# Tuning an antibody against LuxU

The target, phosphorelay protein LuxU from Vibrio sp. B1ASS3: MRVTEVNYLLEHVCFGDAIEANELVLTFYNEILKLGNNTCFKSDFFVLQDEMQRSLHKLTGSSGLMGLNSLSCYIKTITYTDDYVINYYLYKKSTKAILSYLQDILLILRK

The starting antibody Fv: VH: DVQLQESGPSLVKPSQTLSLTCSVTGDSVRNPFWSWIRKFPGNRLEYMGYVLSFVPPNYNPSLKSRISITRDTSKNQYYLDLNSVTTEDTATYYCANTWDFYWGQGTLVTVSA VL: DIVLTQSPATLSVTPGNSVSLSCRASQSVLLNLHWYQQKSHESPRLLIKYVSILESGIPSRFRGRGRGTRFRLSINSVETEDFGMYFCQQSNGFKFTFGGGTKLEIK

Predicted structure:
Amino acid sequence: MRVTEVNYLLEHVCFGDAIEANELVLTFYNEILKLGNNTCFKSDFFVLQDEMQRSLHKLTGSSGLMGLNSLSCYIKTITYTDDYVINYYLYKKSTKAILSYLQDILLILRK
Amino acid sequence: DVQLQESGPSLVKPSQTLSLTCSVTGDSVRNPFWSWIRKFPGNRLEYMGYVLSFVPPNYNPSLKSRISITRDTSKNQYYLDLNSVTTEDTATYYCANTWDFYWGQGTLVTVSA
Amino acid sequence: DIVLTQSPATLSVTPGNSVSLSCRASQSVLLNLHWYQQKSHESPRLLIKYVSILESGIPSRFRGRGRGTRFRLSINSVETEDFGMYFCQQSNGFKFTFGGGTKLEIK
Repeated sequence: MRVTEVNYLLEHVCFGDAIEANELVLTFYNEILKLGNNTCFKSDFFVLQDEMQRSLHKLTGSSGLMGLNSLSCYIKTITYTDDYVINYYLYKKSTKAILSYLQDILLILRK
Repeated sequence: DVQLQESGPSLVKPSQTLSLTCSVTGDSVRNPFWSWIRKFPGNRLEYMGYVLSFVPPNYNPSLKSRISITRDTSKNQYYLDLNSVTTEDTATYYCANTWDFYWGQGTLVTVSA
Repeated sequence: DIVLTQSPATLSVTPGNSVSLSCRASQSVLLNLHWYQQKSHESPRLLIKYVSILESGIPSRFRGRGRGTRFRLSINSVETEDFGMYFCQQSNGFKFTFGGGTKLEIK
């Protein structure tokens, strides 16, 4: 599964350039670290949930464009409730899952 | 089912390096946020640092010149090295994953001549 | 550094009464505030994560509330097994700090 997605990124997004593929995924990895770092959230909890939803929408699009379809599908499964504390917890859990996924991709690229 | 177990010396002399091992079962040390935390006499807890795979480790600034956290994915272990210890480093040391809230049992390390 | 200030430092209570413990952050930690109990010779035990989410296996007499810089842990009808140390911990910005703790002891 991961190997298939890495091959797509290499061949169809980066046109065989393994250095560019690695740099692209690492850039995305660092973006996820910034979002989990809370530096992207500037305001109270009402605005926080809206910012979380916008961030997840962007991540769905970015991962899809890179051919990381398993990741894009995972992000789409994140279901919001009417409890913003639960939603915040689910967002934080998804950050770790996304980092772990990207870590697997980077390990494959380095081979 | 995740278990963390600290191992290493219980006594270290001043100026030496304190080296500890955390053995992890039920999860992979490849995952992010494997951490070291210590509890001083008097019950103060101090976060020491954590390791990530593809960016530099995150260390408590008060320790940054003395601390190293590394890992061995083949053994599913991660390590603490704390250089140039003094008696003020006497504490109970815990390995932990502070994102998933897993904790080891802790190991007391005394720094004494 | 984000400083967490817990108050009171010591709280004496008769079993059956209710208590409330305070944790104040020097700057906003959003919802990244967690509560631990630690008894003598034991590892910290997670009680509540993300302000108000009760950890599995923790009695419902424990409740958390707050946001931003001000947080409280409530224990309804304190039981004898509840005596010990209580720590708040924040995880904002992947920079983890602990409060100084509150000792809950029998009156």

The site is mostly helical. The heavy chain faces Tyr29, Leu33 and the stretch from Lys96 to Arg110, while the light chain covers the loop around Asn38, Phe45 and the helix bearing Tyr88. Antibody residues carry H: or L: and are numbered sequentially along each chain; unprefixed residues belong to LuxU.

All structures and binding effects here come from computation, not experiment. Each mutant is compared with the parent sequence, the best design up to that point.

## 1. H:L52M + H:S53N

In CDR-H2, H:Leu52 rests on Leu33 and H:Ser53 hydrogen-bonds to Gln103. The mutant's predicted affinity rises above the parent's, and both mutations stay.

H:Met52 reaches Tyr29 as well as Leu33. H:Asn53 keeps the Gln103 bond and adds a backbone hydrogen bond with Tyr29. Although H:Val55 loses its packing, the loop probably gains from tying two helices together more firmly.

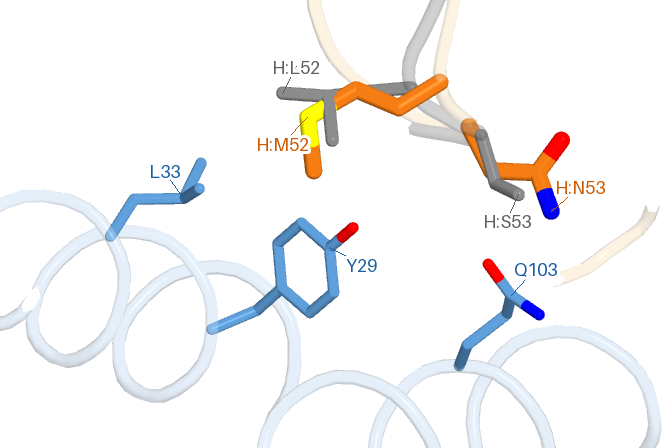
H:L52M + H:S53N beside Tyr29, Leu33 and Gln103, with old side chains gray, new ones orange and target residues blue. Only one of the repeated predictions is pictured each time, with dashes for its possible hydrogen bonds; only those that persist from model to model count as bonds in the text.

## 2. L:L30V + L:L31I

In CDR-L1, L:Leu30 touches Asn38, and L:Leu31 lies against Phe45, Val85 and Tyr88. Carrying these mutations, the antibody is predicted to bind more weakly, so the parent sequence stands.

L:Ile31 keeps the same partners, but L:Val30 only grazes Lys42 and Leu48. Valine may be too short to pack here.

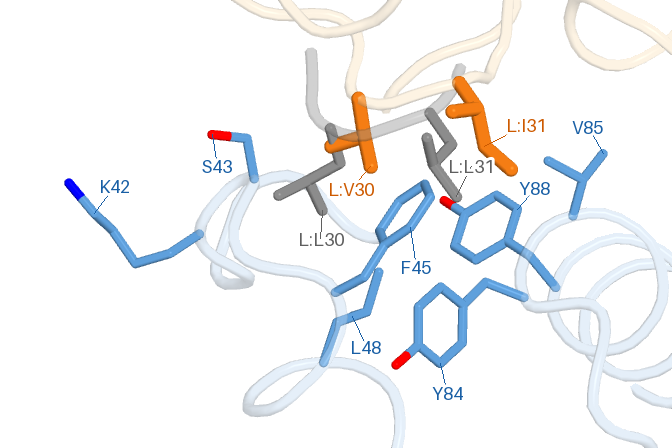
L:L30V + L:L31I near Lys42, Phe45, Leu48, Val85 and Tyr88.

## 3. L:N32D + L:N92Y

L:Asn32 hydrogen-bonds to Tyr88, while L:Asn92 in CDR-L3 brushes Asn37 and Asn38. The bottom line is improved predicted binding, and this becomes the parent sequence.

L:Asp32 keeps the Tyr88 bond, adds one to Asn38 and forms a salt bridge with Lys92. L:Tyr92 makes little contact. A negative charge beside the lysine is the likelier explanation, though the mutations are not tested separately.

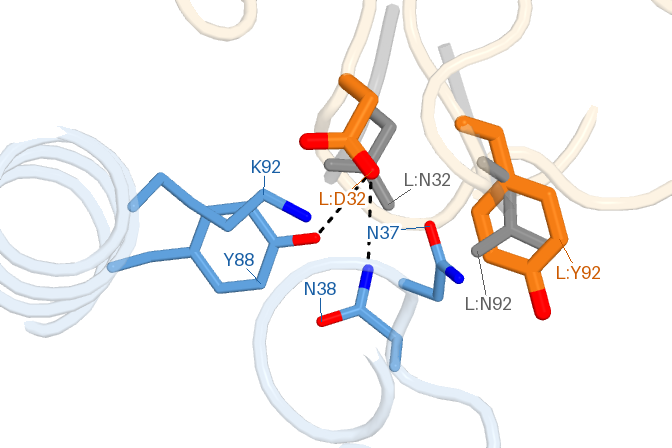
L:N32D + L:N92Y with Asn37, Asn38, Tyr88 and Lys92.

## 4. H:P32L + L:L31Y + L:S52R

H:Pro32 in CDR-H1 touches Lys96, L:Leu31 sits among Phe45, Tyr84, Val85 and Tyr88, and L:Ser52 in CDR-L2 skims Val85. The resulting antibody is a tighter binder in the model, and all three mutations carry forward.

H:Leu32 extends to Tyr29, Leu99 and Ser100. L:Tyr31 trades Tyr84 for Leu48, and L:Arg52 packs on Val85 while pairing with Asp83. Together, the fuller packing and new charge pair apparently outweigh lost heavy-chain salt bridges to Lys96 and Asp104 and a lost hydrogen bond to Ser100.

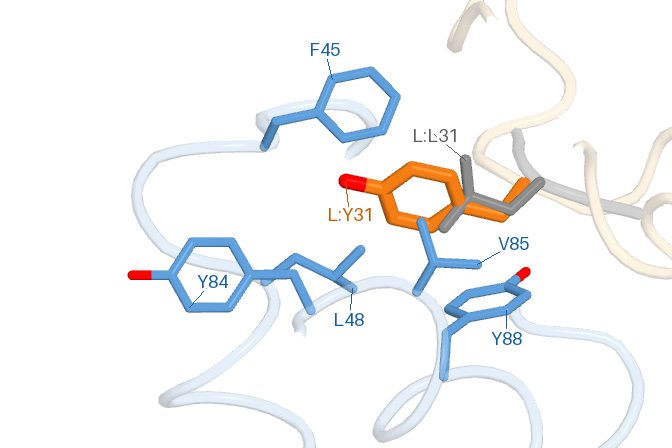
L:L31Y among Phe45, Leu48, Tyr84, Val85 and Tyr88.

## 5. H:L32F + L:G93T + L:F94L

H:Leu32 contacts Tyr29, Lys96, Leu99 and Ser100. In CDR-L3, L:Gly93 bonds backbone to backbone with Asn37, and L:Phe94 covers Leu33, Gly36 and Asn37. Predicted affinity sinks below the parent's, and the mutant is dropped.

H:Phe32 exchanges Lys96 for Gln103. L:Thr93 has no stable contact, and L:Leu94 retains only Asn37, suggesting that CDR-L3 has lost much of its hold.

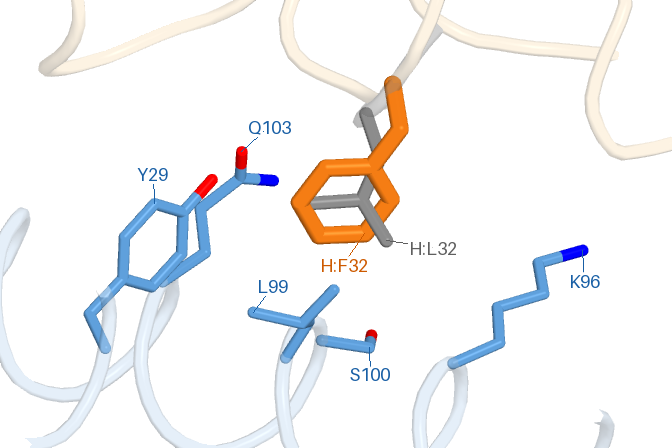
H:L32F with Tyr29, Lys96, Leu99, Ser100 and Gln103.

## 6. H:V55L + L:K49R + L:F94Y

H:Val55 grazes Asn30 and Leu33, framework residue L:Lys49 leans on Tyr89, and L:Phe94 spans Leu33, Gly36 and Asn37. With these mutations, the modelled interaction is weaker than the parent's, so none is kept.

Locally, things look good: H:Leu55 packs on Leu33, L:Arg49 keeps Tyr89, and L:Tyr94 adds hydrogen bonds to the backbone of Leu33 and Asn37. The cost may lie elsewhere, as H:Asn53 loses its Tyr29 bond and H:Trp99 leaves Leu99.

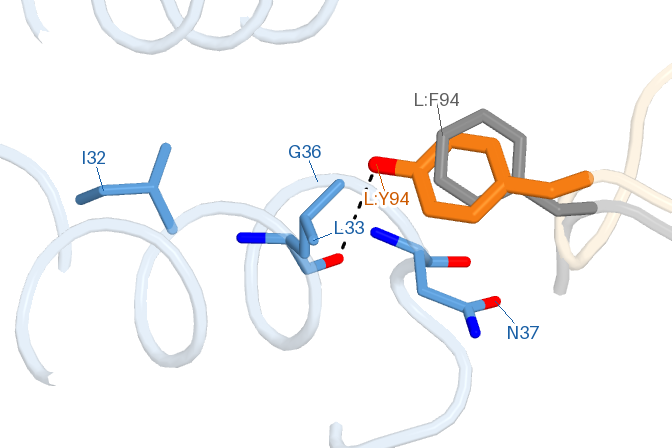
L:F94Y beside Leu33, Gly36 and Asn37.

## 7. H:L32F + L:Y31F + L:G93E

H:Leu32 sits between Tyr29 and Leu99, L:Tyr31 contacts Phe45, Leu48, Val85 and Tyr88, and L:Gly93 bonds to Asn37. The prediction comes down to poorer binding, leaving the parent in place.

H:Phe32 keeps leucine's partners and adds Gln103, but L:Phe31 shifts from Phe45 and Leu48 toward Tyr84. L:Glu93 touches Asn37 and Thr39 without the backbone bond. Both replacements for this glycine lose that bond, hinting that its flexibility helps the backbones meet.

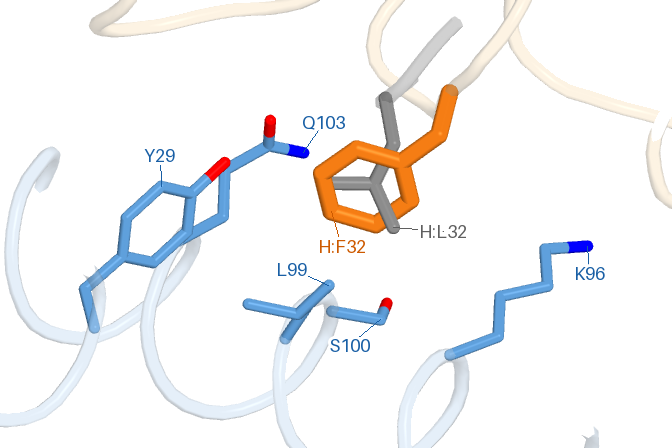
H:L32F near Tyr29, Lys96, Leu99 and Gln103.

## 8. H:L32P + H:N53S

These mutations restore starting residues where H:Leu32 and H:Asn53 both engage Tyr29. The resulting antibody is expected to bind more loosely than the parent and is set aside.

H:Pro32 touches only Lys96 and Leu99, and H:Ser53 meets Gln103 without a hydrogen bond. Some earlier CDR-H1 polar contacts return, but apparently cannot offset these losses and that of the L:Gly93 bond.

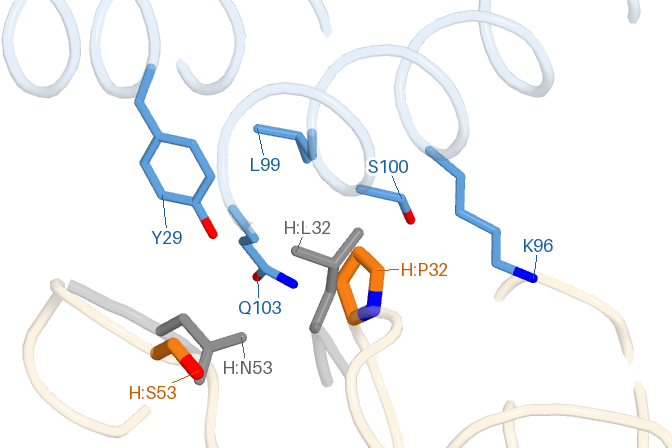
H:L32P + H:N53S with Tyr29, Lys96, Leu99 and Gln103.

## 9. H:D100Q + L:D32W

H:Asp100 in CDR-H3 forms a salt bridge with Lys96, as L:Asp32 does with Lys92. Predicted affinity falls far below the parent's, and the mutant is discarded.

No reliable bound arrangement emerges, so new contacts cannot be read. Both lysines lose their acidic partners, and tryptophan may also crowd Tyr88.

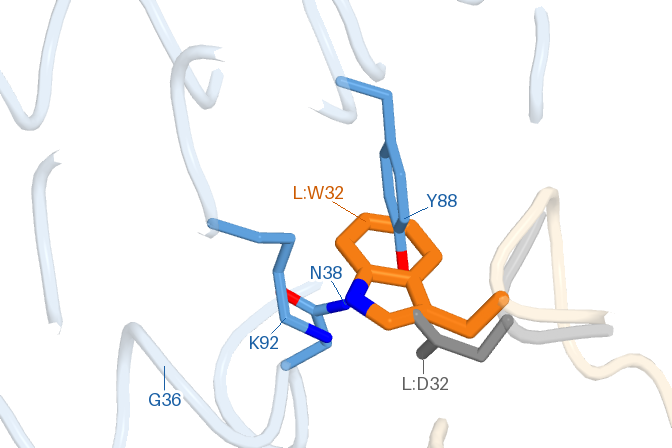
L:D32W laid onto the parent's pose, near Asn38, Tyr88 and Lys92.

## 10. L:D32R + L:K49Y + L:F94Y

L:Asp32 engages Tyr88 and Lys92, L:Lys49 touches Tyr89, and L:Phe94 lies over Gly36. Carrying these mutations, the antibody forms a far weaker predicted interaction, and the parent remains.

The model cannot place this mutant with confidence. Since L:F94Y still allows a defined complex in mutant 6, suspicion falls on the other mutations, especially an arginine that could repel Lys92.

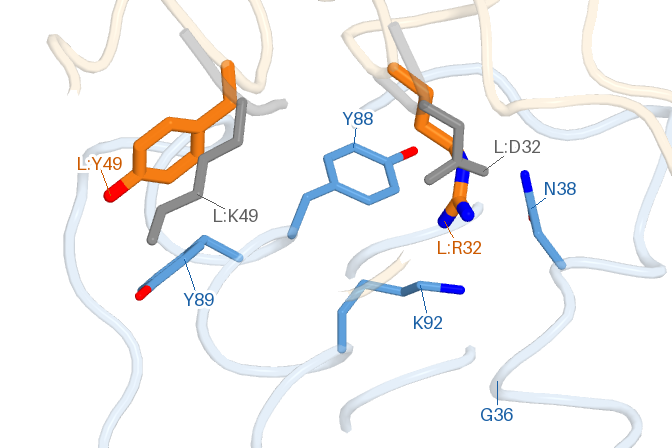
L:D32R + L:K49Y near Asn38, Tyr88, Tyr89 and Lys92.

## 11. H:L32P + H:M52L

This reversion replaces H:Leu32, which reaches from Tyr29 to Ser100, and H:Met52, which rests on Leu33. The verdict is much poorer predicted binding, so the parent is retained.

H:Pro32 again misses Tyr29 and Ser100, while H:Leu52 still touches Leu33. Mutant 8 also points to leucine's reach at H:32, but the contacts do not explain why this drop is so large.

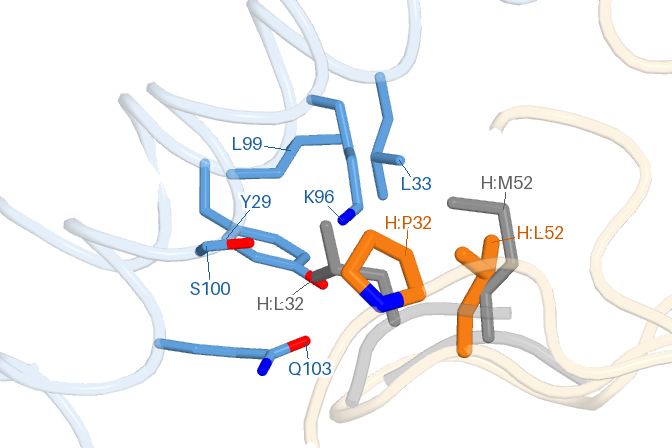
H:L32P + H:M52L with Tyr29, Leu33, Lys96 and Leu99.

## 12. L:Y31E + L:Y92R

L:Tyr31 occupies the patch formed by Phe45, Leu48, Val85 and Tyr88, and L:Tyr92 now packs against Asn38. This pair yields a far looser binder in the model and goes no further.

L:Glu31 keeps only Tyr88, and L:Arg92 merely brushes Asn37, Asn38 and Phe41. A carboxylate is costly to strip of water, so it probably suits this greasy patch poorly.

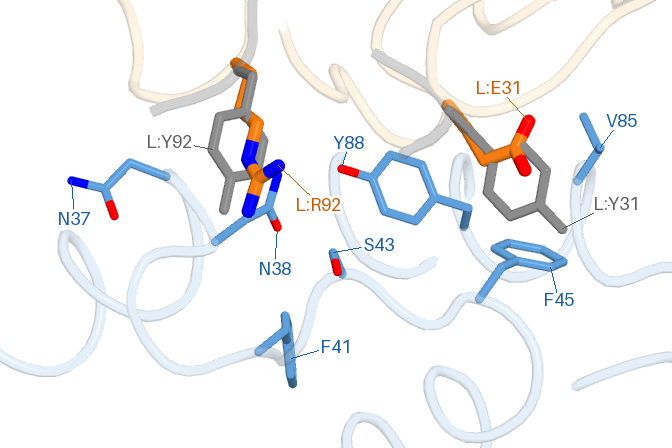
L:Y31E + L:Y92R near Asn38, Phe41, Phe45, Val85 and Tyr88.

## 13. H:N53H + L:D32G + L:R52L

H:Asn53 bonds to Tyr29 and Gln103, L:Asp32 to Tyr88 and Lys92, and L:Arg52 to Asp83. The mutant's computed affinity sinks below the parent's, and it is not kept.

H:His53 retains the Tyr29 bond but only packs against Gln103 and Leu107. L:Gly32 hardly reaches Tyr88, and L:Leu52 keeps just Val85. The lost hydrogen bonds and salt bridges plausibly account for the decline.

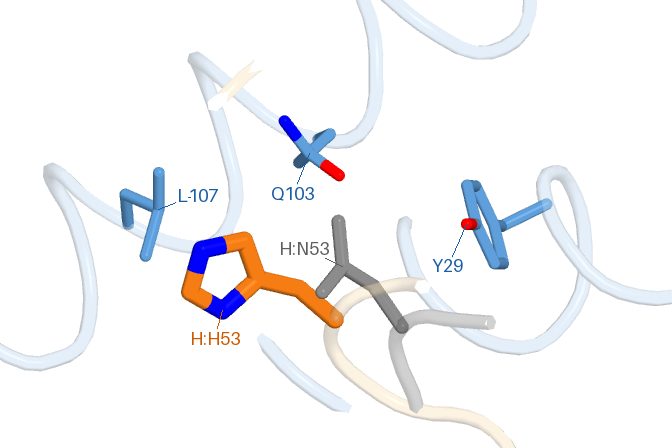
H:N53H beside Tyr29, Gln103 and Leu107.

## 14. H:N53F + L:Y31W + L:K49R

H:Asn53 links Tyr29 and Gln103, L:Tyr31 sits against Phe45 and Tyr88, and L:Lys49 contacts Tyr89. With these mutations, the predicted interaction is weaker, and the parent stays.

L:Trp31 keeps tyrosine's partners and adds Tyr84, while L:Arg49 still meets Tyr89. H:Phe53, however, gives up its hydrogen bonds for contact with Leu107, probably a poor trade.

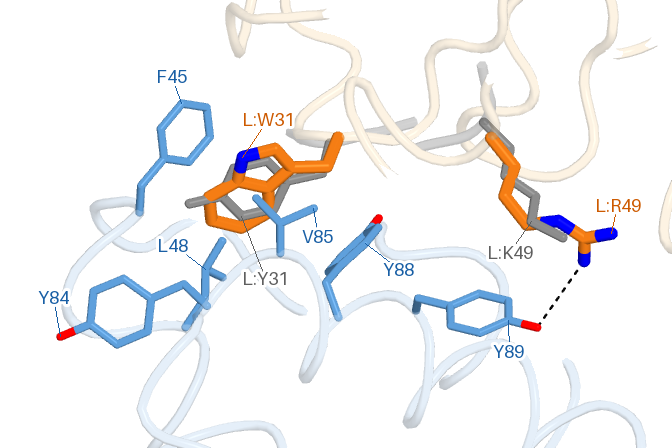
L:Y31W + L:K49R with Phe45, Leu48, Tyr84, Tyr88 and Tyr89.

## 15. H:F54L + L:F94I

H:Phe54 in CDR-H2 nestles among Leu26, Tyr29, Gln103, Leu106 and Arg110, while L:Phe94 covers Leu33, Gly36 and Asn37. The bottom line is poorer modelled binding, so both rings stay.

H:Leu54 holds only Leu106 and Arg110, L:Ile94 makes no lasting contact, and the L:Gly93 bond disappears. Smaller aliphatic side chains seem unable to cover these surfaces.

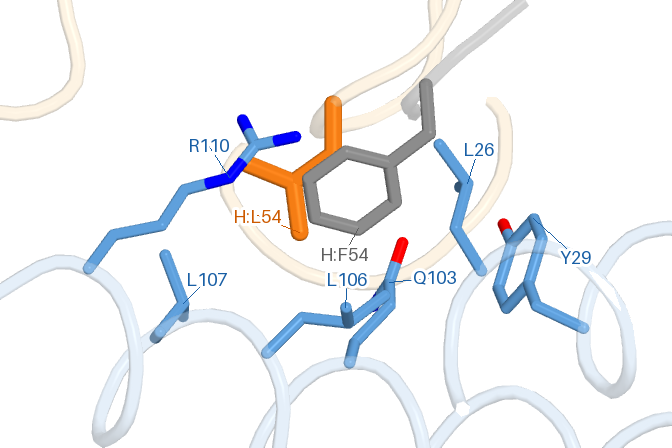
H:F54L among Leu26, Tyr29, Gln103, Leu106 and Arg110.

## 16. H:F54Y + L:Y31H + L:D32R

H:Phe54 packs between Leu26 and Leu106, L:Tyr31 against Phe45 and Val85, and L:Asp32 pairs with Lys92. The resulting antibody is predicted to bind far more loosely and is discarded.

There is no dependable model of the complex. As in mutant 10, arginine replaces the acid facing Lys92, making repulsion a reasonable suspect, though the other mutations may contribute.

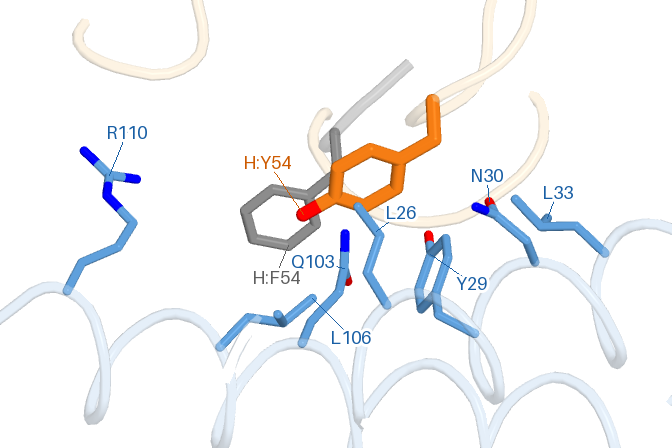
H:F54Y near Leu26, Tyr29, Gln103, Leu106 and Arg110.

## 17. H:F54Y + L:Y92G

H:Phe54 contacts Leu26, Tyr29 and their neighbors, while L:Tyr92 rests on Asn38. Predicted affinity drops below the parent's, and neither mutation is adopted.

H:Tyr54 keeps most of its partners but loses Tyr29. L:Gly92 scarcely touches Asn38, and the adjacent L:Gly93 bond is lost. Either mutation could be responsible, but a defined complex here suggests H:F54Y alone does not explain mutant 16.

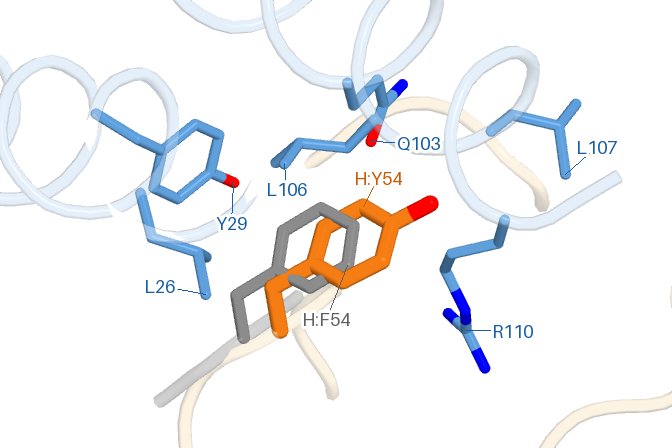
H:F54Y with Leu26, Tyr29, Leu106, Leu107 and Arg110.

## What LuxU wants from a binder

The best design is mutant 4: VH: DVQLQESGPSLVKPSQTLSLTCSVTGDSVRNLFWSWIRKFPGNRLEYMGYVMNFVPPNYNPSLKSRISITRDTSKNQYYLDLNSVTTEDTATYYCANTWDFYWGQGTLVTVSA VL: DIVLTQSPATLSVTPGNSVSLSCRASQSVLYDLHWYQQKSHESPRLLIKYVRILESGIPSRFRGRGRGTRFRLSINSVETEDFGMYFCQQSYGFKFTFGGGTKLEIK

It combines H:P32L + H:L52M + H:S53N + L:L31Y + L:N32D + L:S52R + L:N92Y. It is predicted to bind far better than the starting antibody, with moderate confidence in the modelled interface.

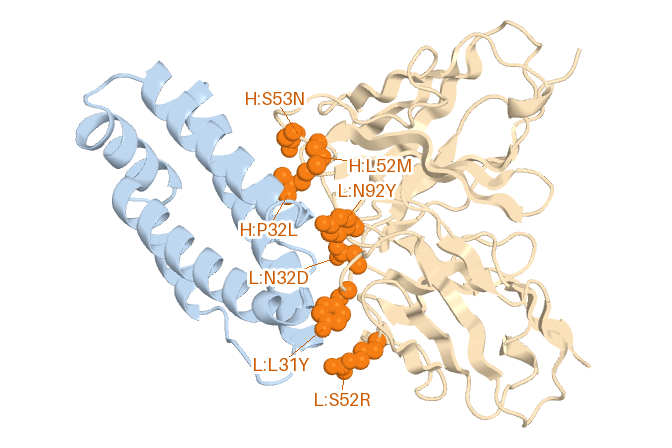
The final complex, with LuxU pale blue, the antibody pale orange and side chains that differ from the start as orange spheres.

Because every mutant changes several residues, individual preferences remain inferences. On the heavy chain, the predictions favor leucine at H:32 to span Tyr29 and Leu99, methionine at H:52 against Leu33, asparagine at H:53 to bond with Gln103 and Tyr29, and phenylalanine at H:54 between Leu26 and Leu106.

On the light chain, they favor leucine at L:30 and tyrosine at L:31 for the Phe45 and Tyr88 patch. Tyrosine at L:92, glycine at L:93 and phenylalanine at L:94 hold the surface around Asn37. Charges should complement the target, with aspartates at L:32 and H:100 facing Lys92 and Lys96, and arginine at L:52 facing Asp83.

The predictions argue against positive or bulky residues at L:32, an acid at L:31, proline at H:32, aliphatic replacements at H:54 and L:94, and giving up the hydrogen bonds of H:Asn53 or L:Gly93 for extra bulk.